Nanobody variants against an Enterobacterales lysozyme

Target, lysozyme from Enterobacterales: VPVYEKAVRNKTLVPLTQQEFDALVSFAYNPGGRLNNVAAFINQSKISDAMTEIKRAITSGGKVMKGLINRRNYEVELYLNGNYR

Starting nanobody: ELQLVESGGGLVQAGGSLTVSCAASGFTISDYNMGWSRQAPGKERELVAGIYQDGITFYADTVKGRFTISRDNAKNTLYLQMNSLKPEDTAMYYCARYDRDPDDYSDTTVYWGQGTQVTVSG

In silico complex, binder last:
């Protein structure tokens, strides 16, 4: 989806692999306001902190959503290990 | 021709302040993501502050609250205001322009200036 792909490209300052890009685009669909923070960590080569920040985006309307927890775990796994499901 | 020329470095006492500048030519700085990195002797270059095209800024934890990145689009100049300086801030400071092909996320080019030395004593 072009708008989310552009958001990821605009905020990342380092080269991304296909799997890393795809994970961030998935995150950008509903980042809970955290895309800038995640990108800033990636730009500083603080990948562990970036993945932690992704995993914090698990609420909708102030409530923890199991579907978002699962989605964030998938996005982190895709980013780090290239596991497409 | 693209050029990035840093200036304003020097010797400063711990606790002091210093502003370094990066004069850009050959392009408009507001069209690009820009940043400041530093390299201390024996260490790798680290990104300390960035400013996106849209004006949003970010900072490394080690400088947050003490350093401010800004740009003056009329002068085509990027700035780093450094307050409350510590000896560990001693480094060569580099201005950077980040190129990203809007259609290619796997190929990023960074254009660096020559650097300006900041030395914090005491």

All structures and binding outcomes described here were predicted by computer, and none came from an experiment.

1. The first round made two edits in the binder's CDR3, P102->Y and Y105->I (numbered sequentially along the chain). The backbone of P102 hydrogen-bonded to target R9. Y105 shared a backbone hydrogen bond with target L16, lay against L16, T17, Q18 and F21, and hydrogen-bonded to Q18. Together the edits gave a predicted gain, and this variant became the parent sequence, the one on which further edits were built. Y102 rested against R9, while I105 kept the L16 backbone bond and touched Q18 and F21. Either the added aromatic surface or the more compact isoleucine may have helped, but their effects were not separated.

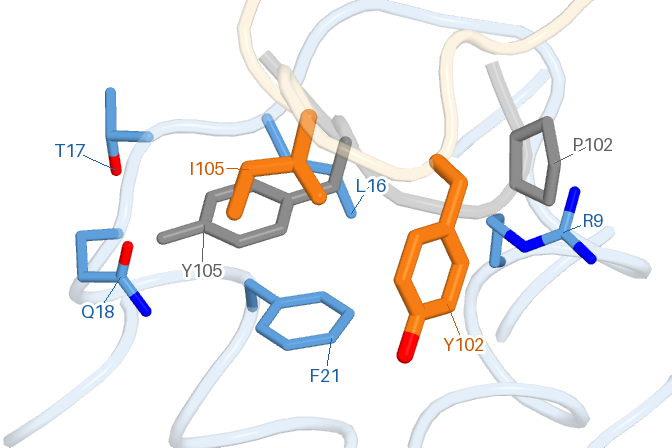
P102->Y and Y105->I near target R9, L16, T17, Q18 and F21, with old side chains gray, new ones orange and target residues blue. Each close-up shows one of several predicted models, with close polar atoms joined by dashes; only those that persist from model to model count as bonds in the text.

2. Y98->E replaced a CDR3 tyrosine that lay against target L13. The variant scored far below the parent sequence and was dropped. No reliable binding geometry emerged, but a charged carboxylate was probably a poor substitute for a ring covering a hydrophobic leucine.

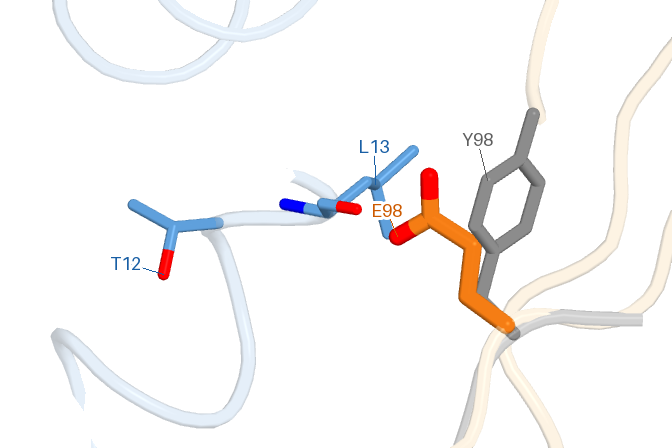
Y98->E overlaid on the parent's pose, beside target T12 and L13.

3. Y52->Q and I56->W were made together in CDR2. Y52 leaned on target K11 and hydrogen-bonded to its backbone and to N43, whereas I56 only grazed K11 and N36. The predicted loss was large, and neither edit was kept. The complex could not be modelled with confidence, so the cause might have been the missing tyrosine, the bulky tryptophan or both.

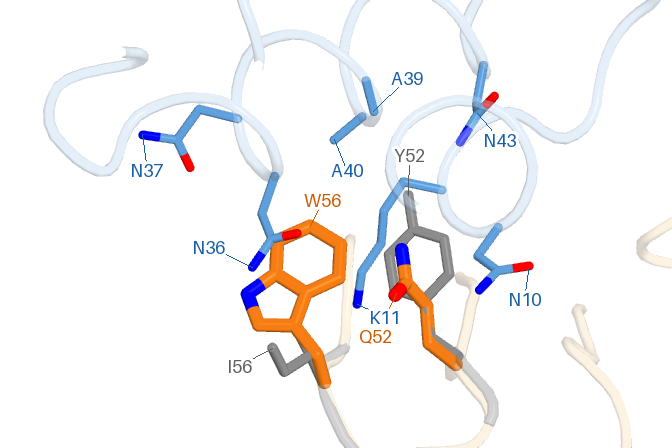
Y52->Q and I56->W superimposed on the parent's pose, with target residues including K11, N36 and N43.

4. R100->I changed a CDR3 arginine that touched target R9 and hydrogen-bonded to the backbone of R9, T12 and V14, as well as the T12 side chain. The modelled interaction became much weaker, and the parent sequence stood. The variant's placement was uncertain, but isoleucine has no side-chain donors and presumably could not replace a guanidinium group reaching along the target's backbone.

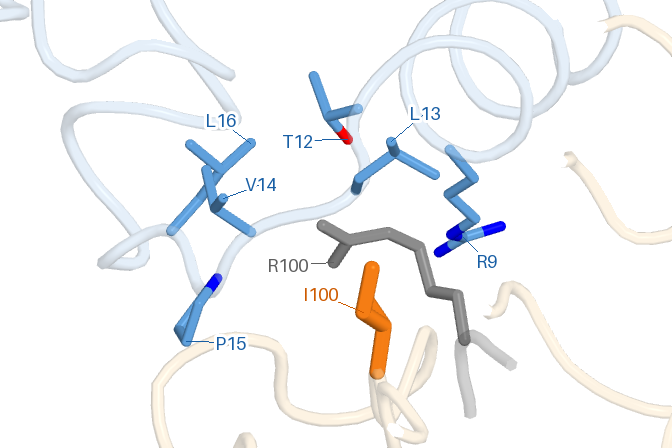
R100->I beside target R9 and the stretch from T12 to L16.

5. Y52->I, on its own, put an aliphatic residue where the binder's tyrosine had linked target K11 and N43. It was predicted to be highly damaging and was discarded. There was no dependable model to inspect, though isoleucine lacks both the reach and the hydroxyl of tyrosine, suggesting that hydrophobicity alone was not enough here.

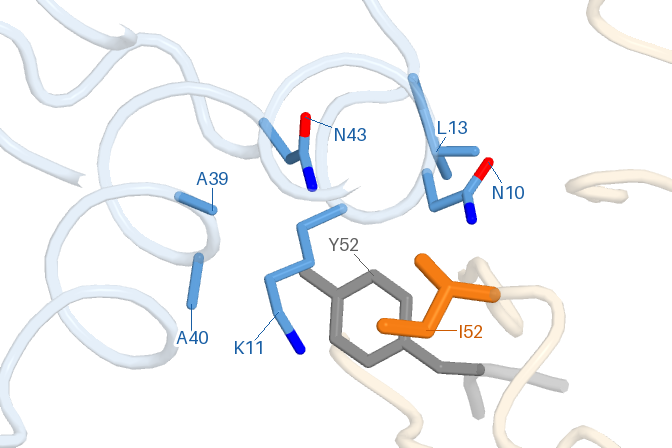
Y52->I among target N10, K11, L13, A39, A40 and N43.

6. Y52->F removed just the hydroxyl from the CDR2 residue that contacted target K11 and N43. This brought a large predicted loss, so tyrosine stayed. Although the variant's binding mode was unresolved, the comparison was informative: with the ring preserved, the result pointed to hydrogen bonding by the hydroxyl as a key contribution.

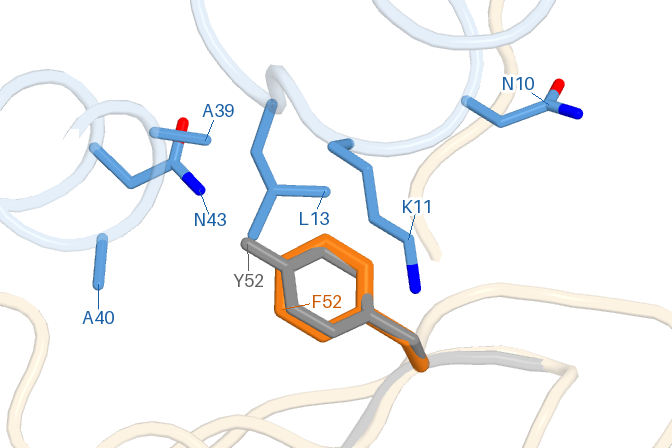
Y52->F laid over the parent's pose, near target K11, L13 and N43.

7. I105->V shortened the CDR3 residue that touched target Q18 and F21 and paired with the backbone of L16. The edit was predicted to be tolerated, scoring about level, and the parent sequence kept isoleucine. V105 retained the backbone bond and sat against R9, L16 and F21. Both side chains are hydrophobic and beta-branched, which may explain why they were interchangeable.

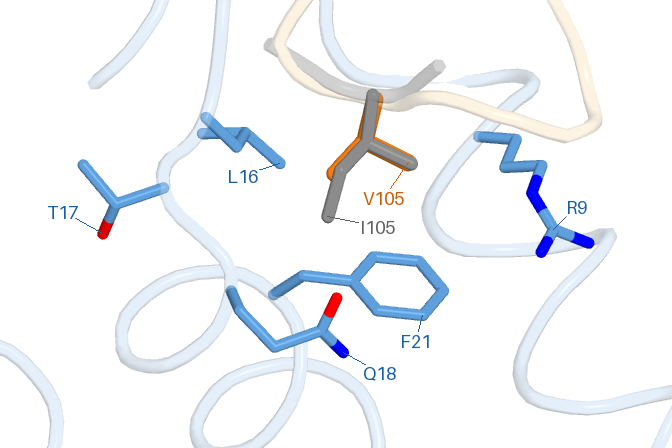
I105->V with target R9, L16, T17, Q18 and F21.

8. This round combined Y52->T, at the binder's contact with target K11 and N43, and R100->G, at its contact with R9, T12 and V14. The pair scored far below the parent sequence and was set aside. No convincing complex was obtained. Threonine was probably too short to stand in for tyrosine, and glycine has no side chain, so either edit could have been responsible.

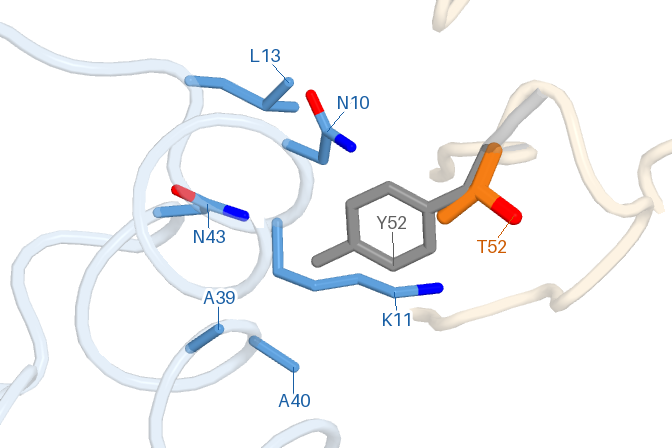
Y52->T placed on the parent's pose, with target residues including K11, L13 and N43.

9. F58->M was paired with R100->G. In CDR2, F58 lay against target L13, A40 and N43, while R100 in CDR3 bonded to the backbone of R9, T12 and V14. A large predicted loss followed, leaving the parent sequence unchanged. The new contacts could not be established. Given round 4, losing the arginine was a plausible explanation by itself, so little could be concluded about methionine.

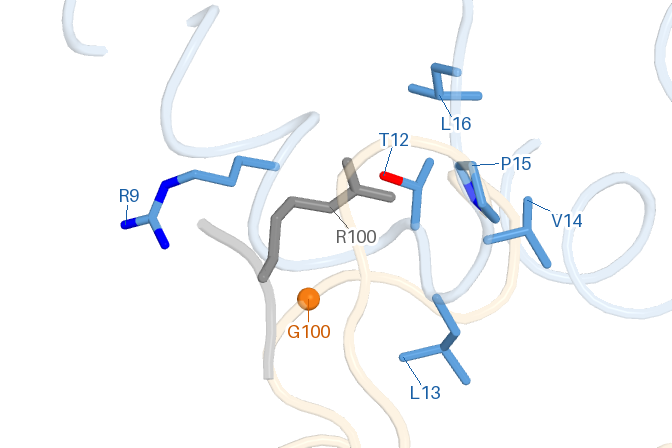
R100->G overlaid on the parent's pose, alongside target R9 and T12 through L16.

10. I105->L and T108->F both altered CDR3, where I105 met target L16, Q18 and F21, and T108 touched V14 and P15. The modelled interaction got weaker, and the edits were not carried forward. L105 still touched Q18 and F21 but lost the backbone bond to L16, and F108 reached L13 in addition to V14 and P15. Elsewhere, binder R100 lost its bond to the backbone of target T12, binder Y52 picked up target N10, and binder D61 gained a backbone hydrogen bond to target Q44. The new side chains may have shifted CDR3, trading well-placed hydrogen bonds for less useful contacts, though neither edit could be singled out.

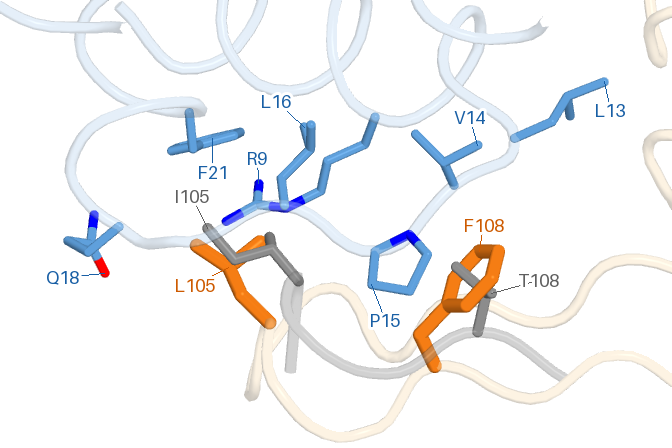
I105->L and T108->F near target L13, V14, P15, L16, Q18 and F21.

11. D54->N swapped the CDR2 aspartate that formed a salt bridge with target K11 for its amide counterpart. The edit was predicted to be severely damaging, and D54 was retained. No trustworthy structure resulted, but since asparagine is nearly the same size, the negative charge facing the lysine was probably what mattered.

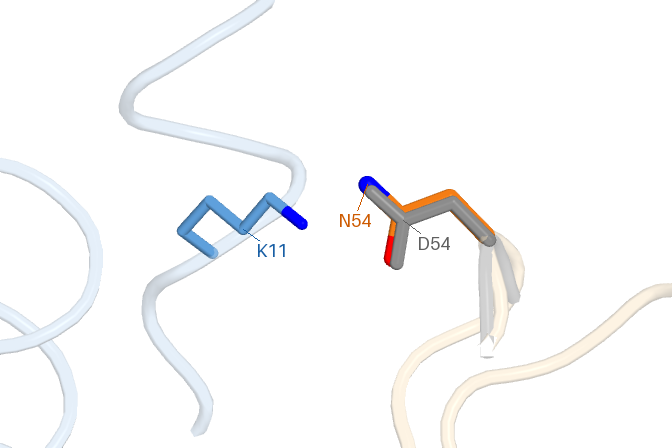
D54->N superimposed on the parent's pose, next to target K11.

12. D107->K reversed the charge of a CDR3 residue that had no consistent contact with the target. It gave a large predicted gain and entered the parent sequence. K107 made no lasting contact either, so the contacts did not explain the result. An effect on loop conformation or long-range electrostatics was possible, but remained speculation.

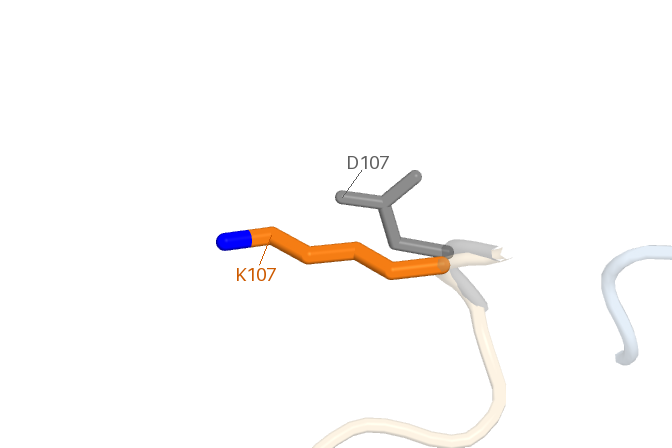
D107->K, with no target residue close enough to be drawn.

13. F58->W enlarged the CDR2 ring that sat against target L13, A40 and N43. The variant scored far below the new parent sequence and went no further. Its position on the target was poorly defined; the indole may have been too large for the space between L13 and the helix carrying A40 and N43.

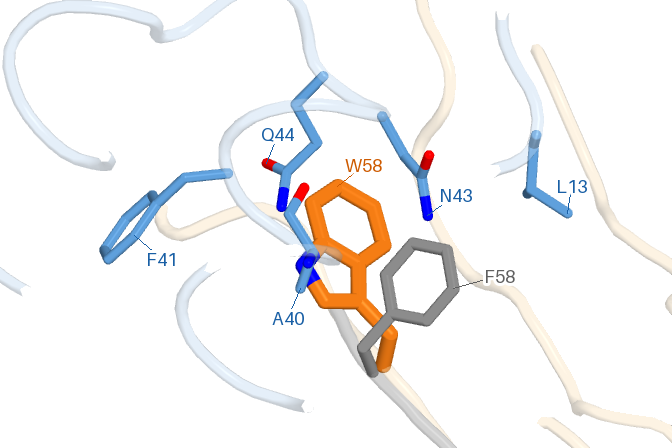
F58->W laid over the parent's pose, near target L13, A40, F41, N43 and Q44.

14. N33->T edited CDR1, where asparagine hydrogen-bonded to the backbone of target N10 and touched L13. The modelled interaction weakened sharply, so N33 stayed. The bound arrangement was unclear, but the shorter, branched threonine probably could not bring a donor to the same spot.

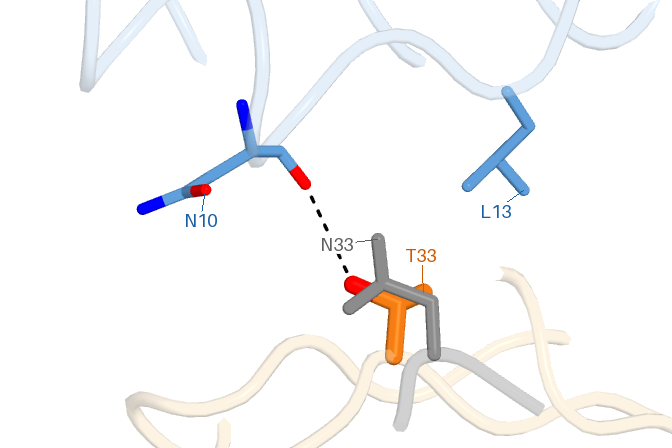
N33->T beside target N10 and L13.

15. Y52->D introduced an acid at the binder position that engaged target K11 and N43. The result was a large predicted loss, and the edit was rejected. No credible pose was found. Any attraction to the nearby lysine apparently could not make up for losing a hydroxyl held at the end of a long, rigid ring.

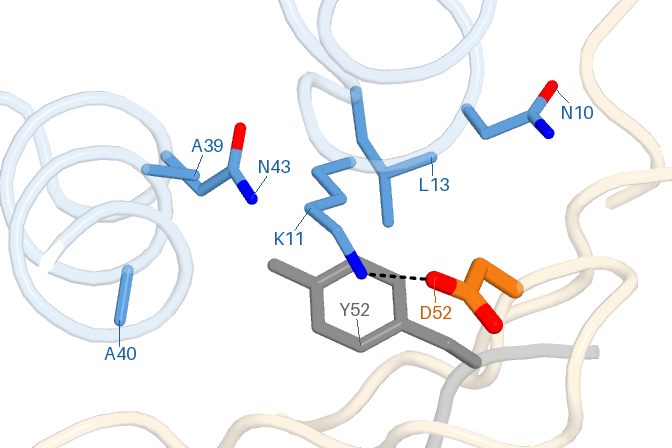
Y52->D among target N10, K11, L13, A39, A40 and N43.

16. T108->V exchanged a hydroxyl for a methyl group on the CDR3 residue touching target V14 and P15. It was predicted to be advantageous and was adopted. V108 kept those contacts and added L13. Valine has almost the same shape as threonine, so it likely matched this nonpolar patch better without needing extra room.

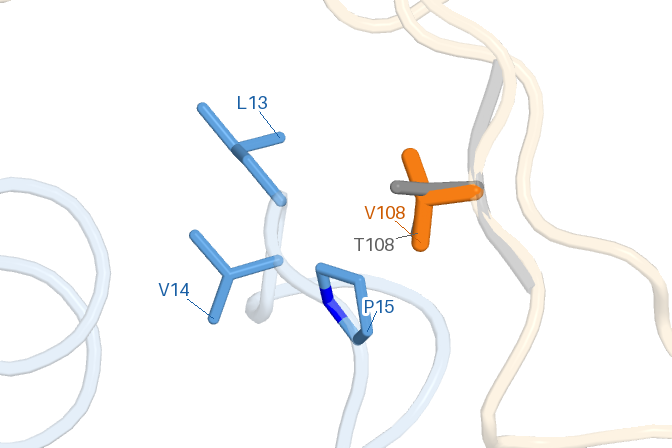
T108->V against target L13, V14 and P15.

The best design in the series carried P102->Y, Y105->I, D107->K and T108->V. It scored far above the starting nanobody, and its interface was predicted with confidence.

Final sequence: ELQLVESGGGLVQAGGSLTVSCAASGFTISDYNMGWSRQAPGKERELVAGIYQDGITFYADTVKGRFTISRDNAKNTLYLQMNSLKPEDTAMYYCARYDRDYDDISKVTVYWGQGTQVTVSG

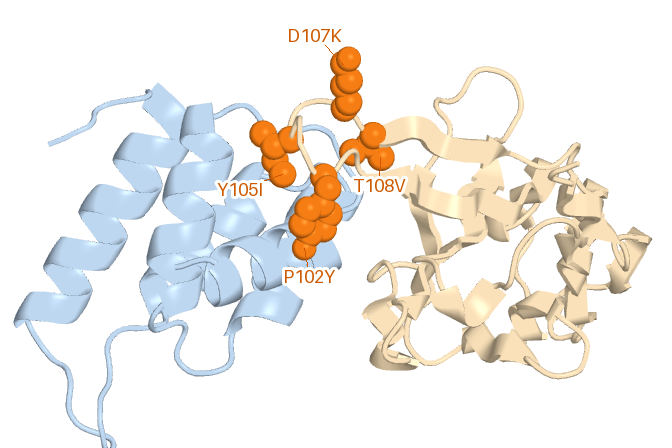
The whole final complex, with the target pale blue, the binder pale orange and side chains that differ from the start shown as orange spheres.

Against this lysozyme, the predictions favored a binder that combined precise polar contacts along target R9 to L16 with nonpolar cover over L13, V14 and P15. On the binder, the polar part called for asparagine at 33 to reach the N10 backbone, tyrosine at 52 to link K11 and N43, a negative charge at 54 opposite K11, and arginine at 100 for the backbone of R9, T12 and V14. The nonpolar part called for the rings of F58 and Y98 against target L13, a small hydrophobic residue at 108, and isoleucine or valine at 105, near F21 and with its backbone bonded to L16. Tyrosine at 102, against target R9, was favored only as part of a pair of edits, and lysine was strongly preferred to aspartate at 107 for no visible structural reason.

The predictions argued against even conservative substitutions at binder positions 33, 52 and 54, and against removing R100, placing glutamate at 98 or enlarging F58 to tryptophan. They also disfavored leucine at 105 combined with phenylalanine at 108, which added packing but lost hydrogen bonds to the target's backbone.